User: The target is a single-stranded DNA-binding protein from cyanobacteria, possibly just one domain of it, and the binder is a nanobody.

Target sequence: MTWATVTVCGYVAAKPTIRHFERGTVLCSFPVYVNRRKTEGDEVPPLKFQVEIWGNQAETAMNLLDKGARTTVTGRLDEDHYTDKEGQPATALKIRFAEVLDYGVKPAEEPAPASA

Starting nanobody: QVQLVESGGGVVQPGRSLRLSCAASGSLSNFYLIGWYRQAPGKQRELVASIVTYNGRLNYADSVKGRFTISRDNSKNTMYLQMNSLKPEDTAVYYCYALLLVRRPSGGYNDLYYWGQGTQVTVSS

Predicted starting complex, target first:
Amino acid sequence: MTWATVTVCGYVAAKPTIRHFERGTVLCSFPVYVNRRKTEGDEVPPLKFQVEIWGNQAETAMNLLDKGARTTVTGRLDEDHYTDKEGQPATALKIRFAEVLDYGVKPAEEPAPASA
Amino acid sequence: QVQLVESGGGVVQPGRSLRLSCAASGSLSNFYLIGWYRQAPGKQRELVASIVTYNGRLNYADSVKGRFTISRDNSKNTMYLQMNSLKPEDTAVYYCYALLLVRRPSGGYNDLYYWGQGTQVTVSS
């Protein structure tokens, strides 16, 4: 049995989506871009990872993350093969059973209470 | 230990309004996320509305956008859900909730959710 894990720090590229299943389990999914160092002035597209978070953290991630948030996630590295909308073979890197290590936000420094 | 207590549920006719309240025993500002879920009989619970506390961002389910408004009053440690133009499909038990993130020594977070006891909302003729 072989496996790989990956930890990435990157930017959420689109608003997370959530899917509910009959047994009450939930899945949150979102793309994360990791910028790459340019070589000889070439434009190098970012690495894109599709993150999948299950369970209670899925709801947390759905509510706390949004497009543009910087986040650190860790999970099982995997790859899906699919046919793109132009009919060509394509692959997607996945981070399955992921956990958020950093939401990219500070714990609330509370705004002052509304004048009371 | 934080306690959350909902009020304001009831039976109303379609098209009418209700306002739910959720009083917290501690400061709402200590949580990363506060909001409302609902669960109808035989269905999965669903997010209704939430507030991301650090920046005030609001989240709504598509099914309630334009009809429901979430708000809070930090001086009273109370959050509210104003429900307008109620429909029979809004019938459910409504729960307020709050999320605390506790940093683990190993990195990452434990997600601590606190839930109210729920308040019934019934929309029927």
């Amino acid at each position: 049995m072989t496996w790989a894990t990956v930890t990435v720090c990157g930017y959420v590229a689109a608003k997370p989506t959530i899917r509910h299943f009959e047994r009450g389990t939930v899945l949150c999914s979102f793309p994360v871009y990791v910028n790459r160092r340019k070589t000889e002035g070439d434009e190098v597209p970012p690495l894109k990872f599709q993150v999948e978070i299950w369970g209670n953290q899925a709801e947390t991630a759905m509510n706390l993350l949004d497009k543009g948030a910087r986040t650190t996630v860790t999970g099982r590295l995997d790859e899906d093969h699919y046919t793109d909308k132009e009919g060509q073979p394509a692959t997607a890197l996945k981070i399955r059973f992921a956990e958020v290590l950093d939401y990219g936000v500070k714990p609330a420094e509370e705004p002052a209470p509304a004048s009371a | 230990q934080v306690q959350l207590v909902e009020s304001g549920g009831g039976v109303v006719q379609p098209g009418r309004s209700l306002r739910l309240s959720c009083a917290a025993s501690g400061s709402l500002s200590n949580f990363y996320l506060i909001g409302w879920y609902r669960q109808a009989p035989g269905k999965q619970r669903e997010l209704v509305a939430s507030i991301v506390t650090y920046n005030g961002r609001l989240n709504y389910a598509d099914s309630v956008k334009g009809r429901f408004t979430i708000s809070r009053d930090n001086s009273k440690n109370t959050m509210y859900l104003q429900m307008n133009s109620l429909k029979p499909e809004d019938t459910a038990v409504y729960y307020c909730y709050a999320l605390l993130l506790v940093r683990r020594p190993s990195g990452g977070y434990n997600d601590l959710y606190y839930w109210g006891q729920g308040t019934q909302v019934t929309v029927s003729s």

Where is the site?

Expert: It spans the target's helix from Asn56 to Leu64, neighboring Asp66, strand residues His20 and Glu99 to Leu101, and the tail from Tyr103 onward. Numbering is sequential along each chain, with no antibody scheme. All structures and binding changes here are computed by a model, not measured.

User: What does lysine in place of the binder's Tyr113, in CDR3, do?

Expert: It is predicted to boost binding, and this variant becomes the running best. The starting nanobody has no reliable pose, so tyrosine's contacts are unknown. Lysine hydrogen-bonds to the side chain and backbone of target Asn56 and forms a salt bridge with target Glu59, which plausibly anchors CDR3 on the helix.

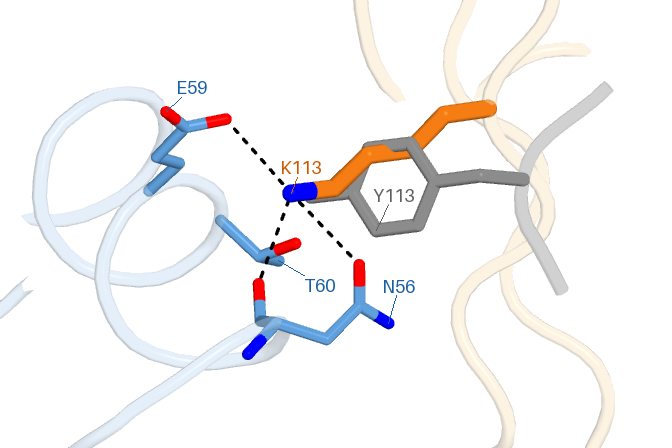
Lysine in place of Tyr113 near target Asn56, Glu59 and Thr60, with the old side chain gray, the new one orange and target residues blue. Dashes in these pictures mark polar contacts in a single prediction; the text follows the consensus of the predictions, so the two can differ.

User: And tyrosine in place of Leu112, next door?

Expert: Predicted affinity is about the same, so leucine stays. Leucine has no steady target contact, while the ring rests on target Pro113, and binder Tyr109 gains contact with target Pro107. This extra packing on the tail seems to count for little.

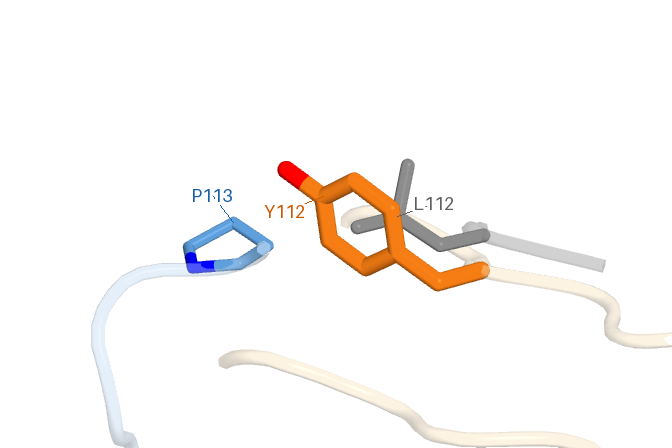
Tyrosine in place of Leu112, with target Pro113.

User: What about asparagine in place of Tyr32, in CDR1?

Expert: The variant is more likely to bind, by the model, and becomes the running best. Tyrosine lies against target Leu64, Val105 and Pro107 and hydrogen-bonds to the Val105 backbone. Asparagine bonds to the target's Lys106 backbone instead, and binder Tyr109 gains packing on target Pro107. A small polar residue may let the tail settle better.

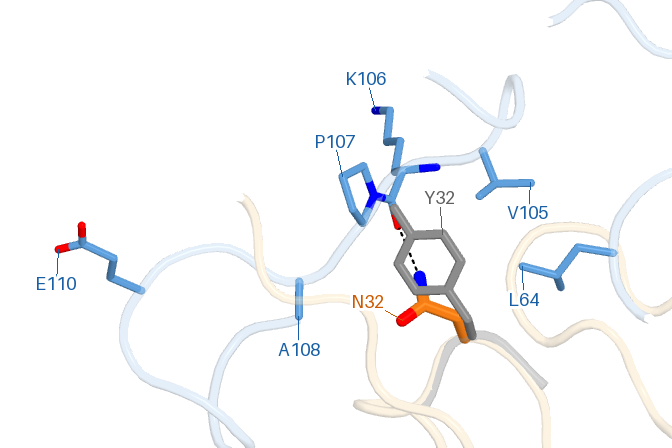
Asparagine in place of Tyr32, with target Leu64, Val105, Lys106 and Pro107.

User: In CDR2, how does valine in place of Tyr54 fare?

Expert: Predicted binding hardly moves, and the mutation is dropped. Tyrosine contacts target Val105 and Lys106, whereas valine keeps only Val105. Binder Tyr109 adds a backbone hydrogen bond to target Gln57. The ring at 54 looks dispensable.

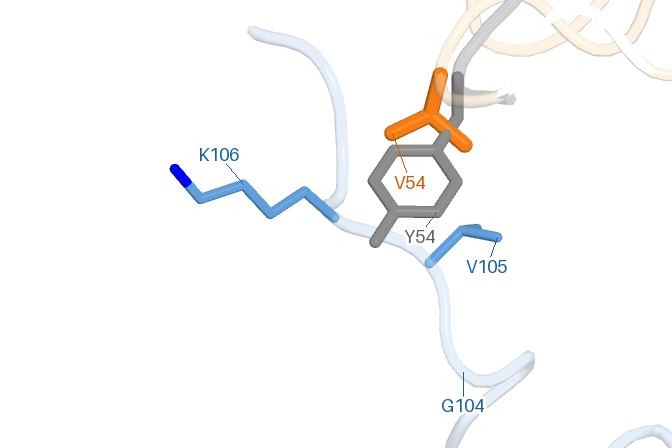
Valine in place of Tyr54, with target Val105 and Lys106.

User: Back in CDR3, glycine in place of Tyr109?

Expert: That is predicted to diminish binding, so it is not kept. Tyrosine covers target Leu101, Asp102, Tyr103 and Pro107, while glycine only grazes target Gln57 and Val100. Binder Asp111 gains a hydrogen bond to target Asn56, but binder Arg104 loses its salt bridge with target Glu99. Glycine probably leaves a largely nonpolar patch uncovered and loosens the loop.

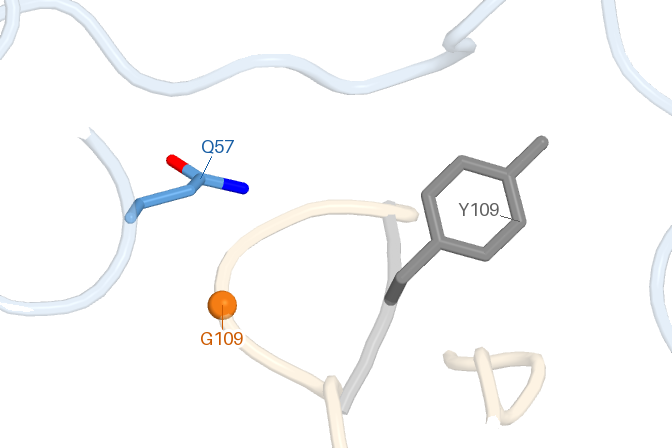
Glycine in place of Tyr109 near target Gln57, with the old binder overlaid on the new pose.

User: Leucine in place of Val52, in CDR2?

Expert: The model sees no real change in affinity, and valine remains. Valine sits against target Leu64, which leucine merely brushes despite being larger. Binder Arg57 also loses its hydrogen bond to that residue's backbone, at no evident cost.

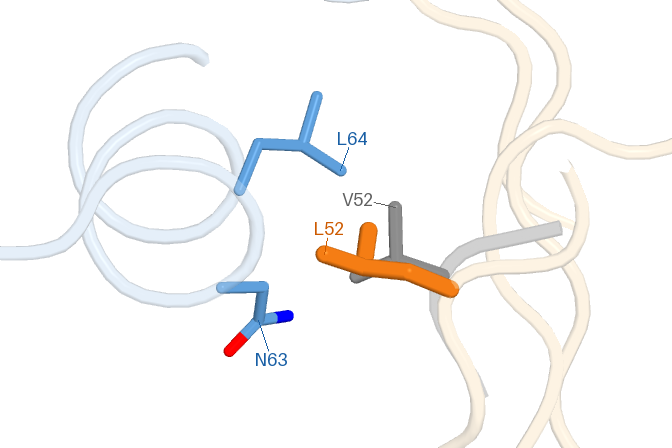
Leucine in place of Val52, with target Asn63 and Leu64.

User: What happens with tyrosine in place of Leu100, in CDR3?

Expert: Predicted affinity stays level, as does the running best. Leucine contacts target Ala108. Tyrosine adds packing on target Ala112 and Pro113 and hydrogen bonds to the backbone of target Glu110 and Ala112, while binder Tyr109 bonds through its backbone to target Gln57. The tail's far end may be too mobile to reward contacts.

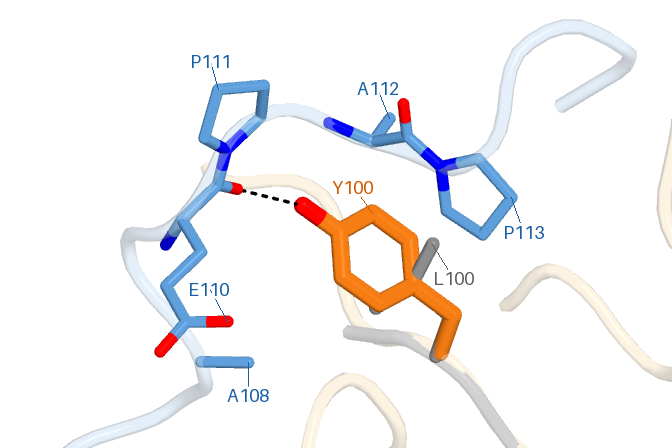
Tyrosine in place of Leu100, with target Ala108, Glu110, Ala112 and Pro113.

User: And isoleucine in place of Tyr109?

Expert: Predicted affinity is higher, making this the running best. Of the patch tyrosine covers, isoleucine keeps only target Tyr103 in this pose, but binder Asp111 now packs against that same ring and hydrogen-bonds to it. A compact hydrophobic side chain may preserve some cover while making room for its neighbor.

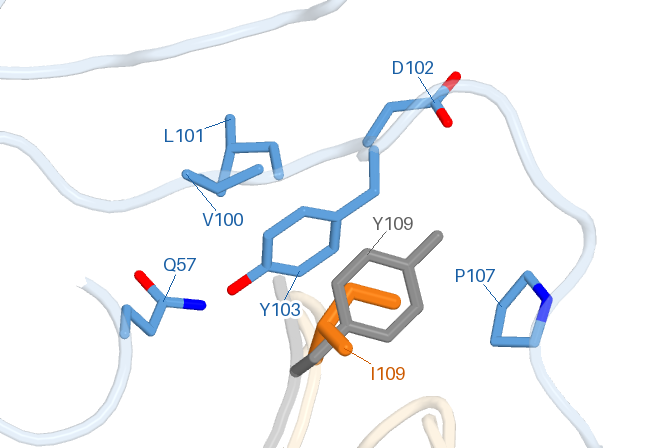
Isoleucine in place of Tyr109, with target Leu101, Asp102, Tyr103 and Pro107.

User: How about proline in place of the binder's Leu101, also in CDR3?

Expert: The variant is far less likely to bind, by the model, and is discarded. Leucine bridges target Leu64 and Tyr103, but proline reaches only Tyr103. Binder Asn32 loses its bond to target Lys106, binder Ile109 moves from target Tyr103 to target Leu101, and binder Arg57 gains a bond to the target's Asn63 backbone. Proline likely distorts the loop and breaks a hydrophobic link between helix and tail.

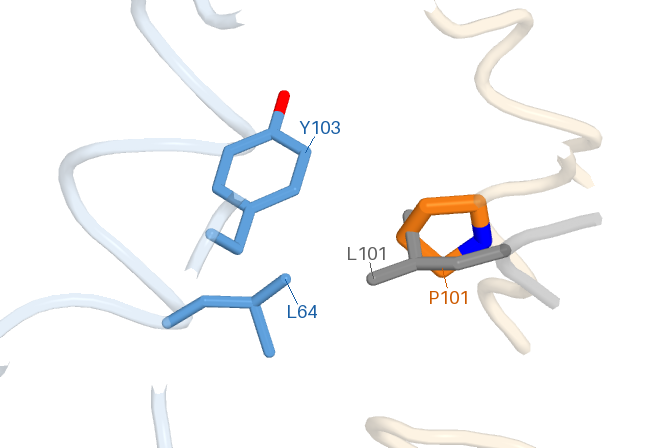
Proline in place of Leu101 near target Leu64 and Tyr103, with the old binder overlaid on the new pose.

User: Aspartate in place of Tyr54?

Expert: This mutation is predicted to boost binding and joins the running best. Tyrosine rests on target Val105, whereas aspartate only skims target Val105 and Lys106. The contacts don't explain the gain. Attraction to the lysine's positive charge is possible, though no salt bridge appears.

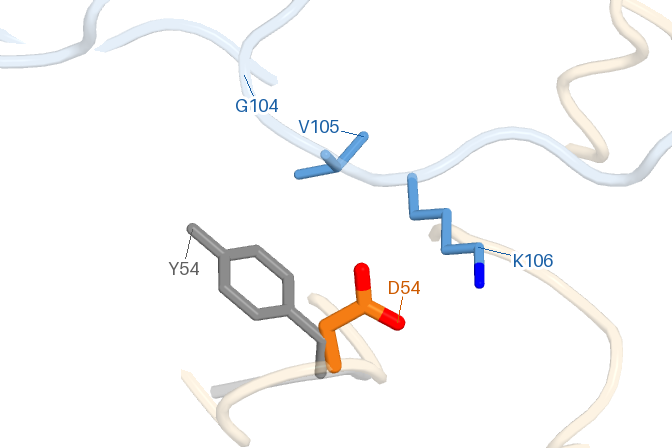
Aspartate in place of Tyr54, with target Val105 and Lys106.

User: Lysine in place of Tyr97, at the start of CDR3?

Expert: Predicted affinity is lower, so tyrosine stays. It makes only glancing contact with target Glu59 and Asn63. Lysine forms a salt bridge with Glu59, but the binder's framework Arg45 loses its own, so the new charge seems just to displace an existing partner.

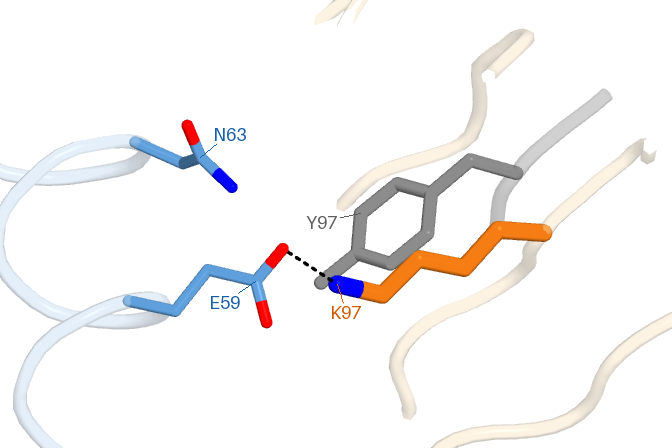
Lysine in place of Tyr97, with target Glu59 and Asn63.

User: What does glutamate in place of the binder's Leu101 do?

Expert: It is predicted to diminish binding sharply and is not carried forward. Both residues pack against target Leu64, Tyr103 and Pro107 and pair backbones with target Ala108, though binder Leu99 loses contact with target Thr60. The likely cost is burying a charge among nonpolar groups.

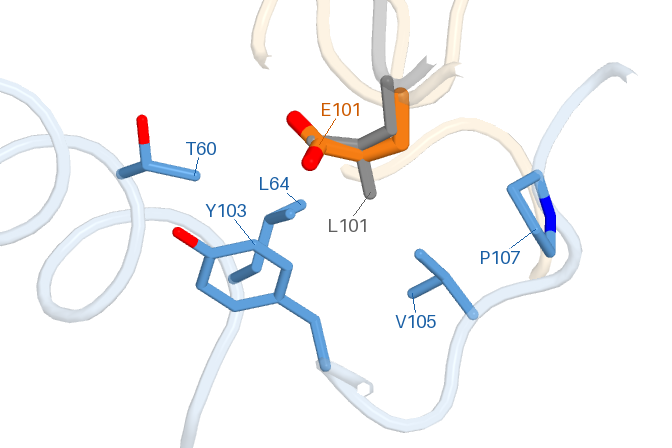
Glutamate in place of Leu101, with target Leu64, Tyr103 and Pro107.

User: Tyrosine in place of the binder's Arg103, further along CDR3?

Expert: By the model, this variant is less likely to bind, so arginine remains. Arginine hydrogen-bonds to the target's Leu101 backbone, lies on target Pro107 and pairs backbones with target Ala108. Tyrosine keeps only the packing, suggesting that the hydrogen bonds matter.

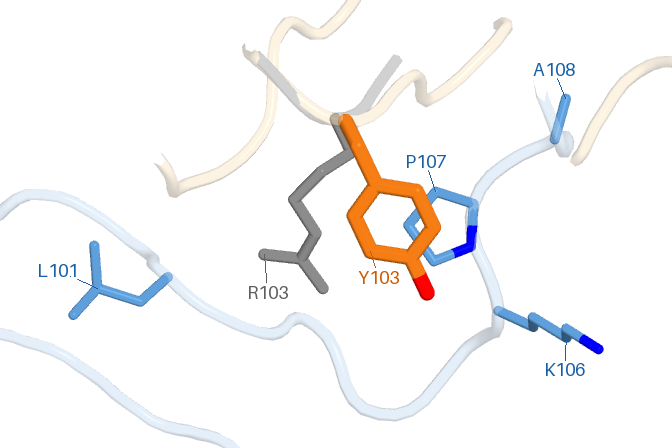
Tyrosine in place of Arg103, with target Leu101, Pro107 and Ala108.

User: And glutamine in place of Ile109?

Expert: Predicted affinity is much lower, and isoleucine stays. In the running best, it nestles against target Leu101, Tyr103 and Pro107. Glutamine instead bonds to the backbone of target Leu101 and Tyr103 and touches target Asp102, and the pose shifts. Binder Asp111 gains a bond to target Asn56, but binder Arg103 releases target Leu101 and Pro107, and binder Val102 leaves target Glu110. Polar bonds seem a poor substitute for hydrophobic packing here.

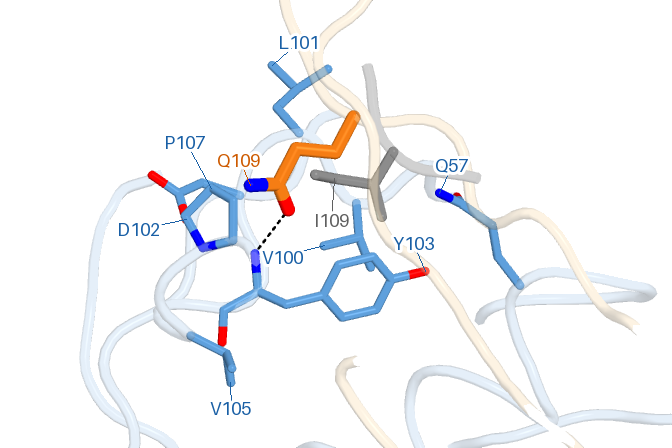
Glutamine in place of Ile109, with target Leu101, Asp102, Tyr103 and Pro107.

User: Valine in place of the binder's Arg103?

Expert: The variant is much less likely to bind, by the model, and is set aside. Valine holds none of arginine's contacts with target Leu101, Pro107 and Ala108. The pose shifts, and binder Arg57 loses its bond to the target's Leu64 backbone. Valine is probably too short even for the packing tyrosine retains.

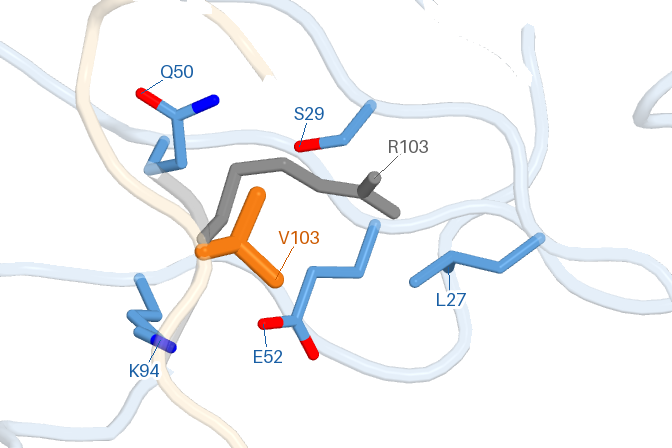
Valine in place of Arg103 with target Leu27, Ser29, Gln50, Glu52 and Lys94, and the old binder overlaid on the new pose.

User: What about tyrosine in place of Leu112 on the present running best?

Expert: Predicted binding is essentially unchanged, so leucine stays. The ring reaches target Ala112, where leucine has no lasting contact, and binder Asp54 bonds to the target's Lys106 backbone. Binder Asp111 trades its contacts with target Tyr103 for a bond to target Asn56. Gains and losses may cancel.

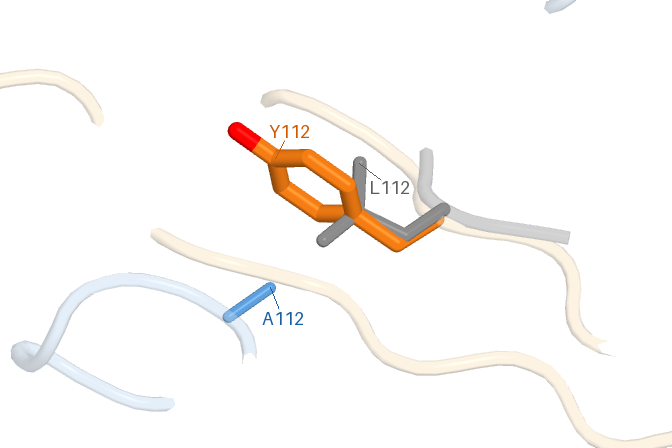
Tyrosine in place of Leu112, with target Ala112.

User: Methionine in place of Arg104, in CDR3?

Expert: It makes little difference to predicted affinity and is not adopted. Arginine's salt bridge with target Glu99 disappears, and methionine finds no stable partner. That bridge may be exposed to water, which weakens charge pairs.

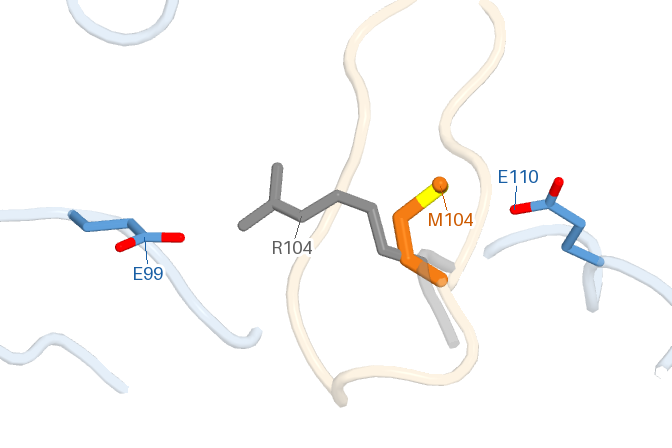
Methionine in place of Arg104, with target Glu99 and Glu110.

User: Aspartate in place of Lys113?

Expert: That is predicted to diminish binding greatly, so lysine stays. Lysine packs on target Asn56, hydrogen-bonds to it and to target Thr60, and pairs with target Glu59. Aspartate scarcely reaches Asn56, and binder Asp111 loses its packing on target Tyr103. The short acidic side chain is probably repelled by Glu59.

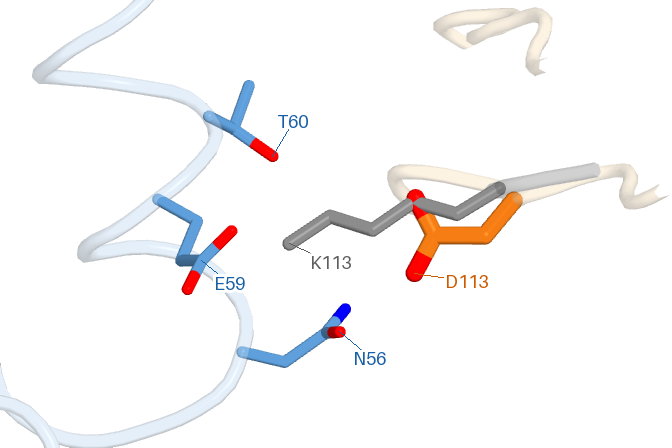
Aspartate in place of Lys113, with target Asn56, Glu59 and Thr60.

User: Which design is best overall, and what does this target want?

Expert: The best carries asparagine in place of Tyr32, aspartate in place of Tyr54, isoleucine in place of Tyr109 and lysine in place of Tyr113. Its predicted affinity is far higher than the start's, with a confidently modelled interface.

Final nanobody: QVQLVESGGGVVQPGRSLRLSCAASGSLSNFNLIGWYRQAPGKQRELVASIVTDNGRLNYADSVKGRFTISRDNSKNTMYLQMNSLKPEDTAVYYCYALLLVRRPSGGINDLKYWGQGTQVTVSS

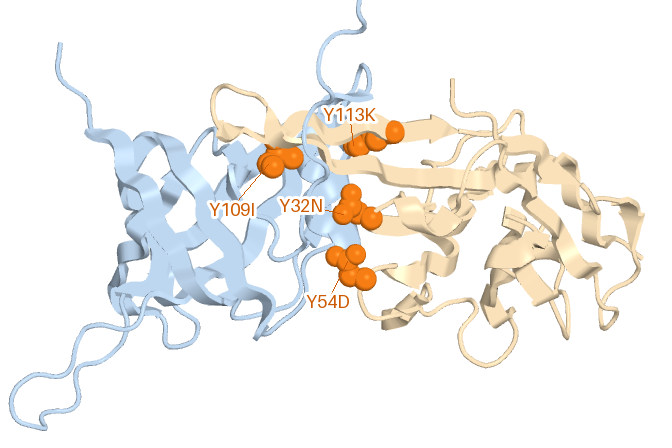
The final complex, with the target pale blue, the binder pale orange and side chains that differ from the start as orange spheres.

The predictions favor an interface led by CDR3. Binder position 113 wants a long, positive side chain for target Asn56, Glu59 and Thr60. Leucine at binder 101 and isoleucine at 109 suit the hydrophobic surface around target Tyr103 and Pro107, and arginine at binder 103 reaches the target's backbone. Small polar residues are favored at binder 32 and 54, beside target Lys106.

The predictions argue against proline or glutamate at binder 101, glycine or glutamine at 109, tyrosine or valine at 103, aspartate at 113, and a lysine at 97 competing for target Glu59. Extra contacts with the far end of the target's tail bring no predicted gain.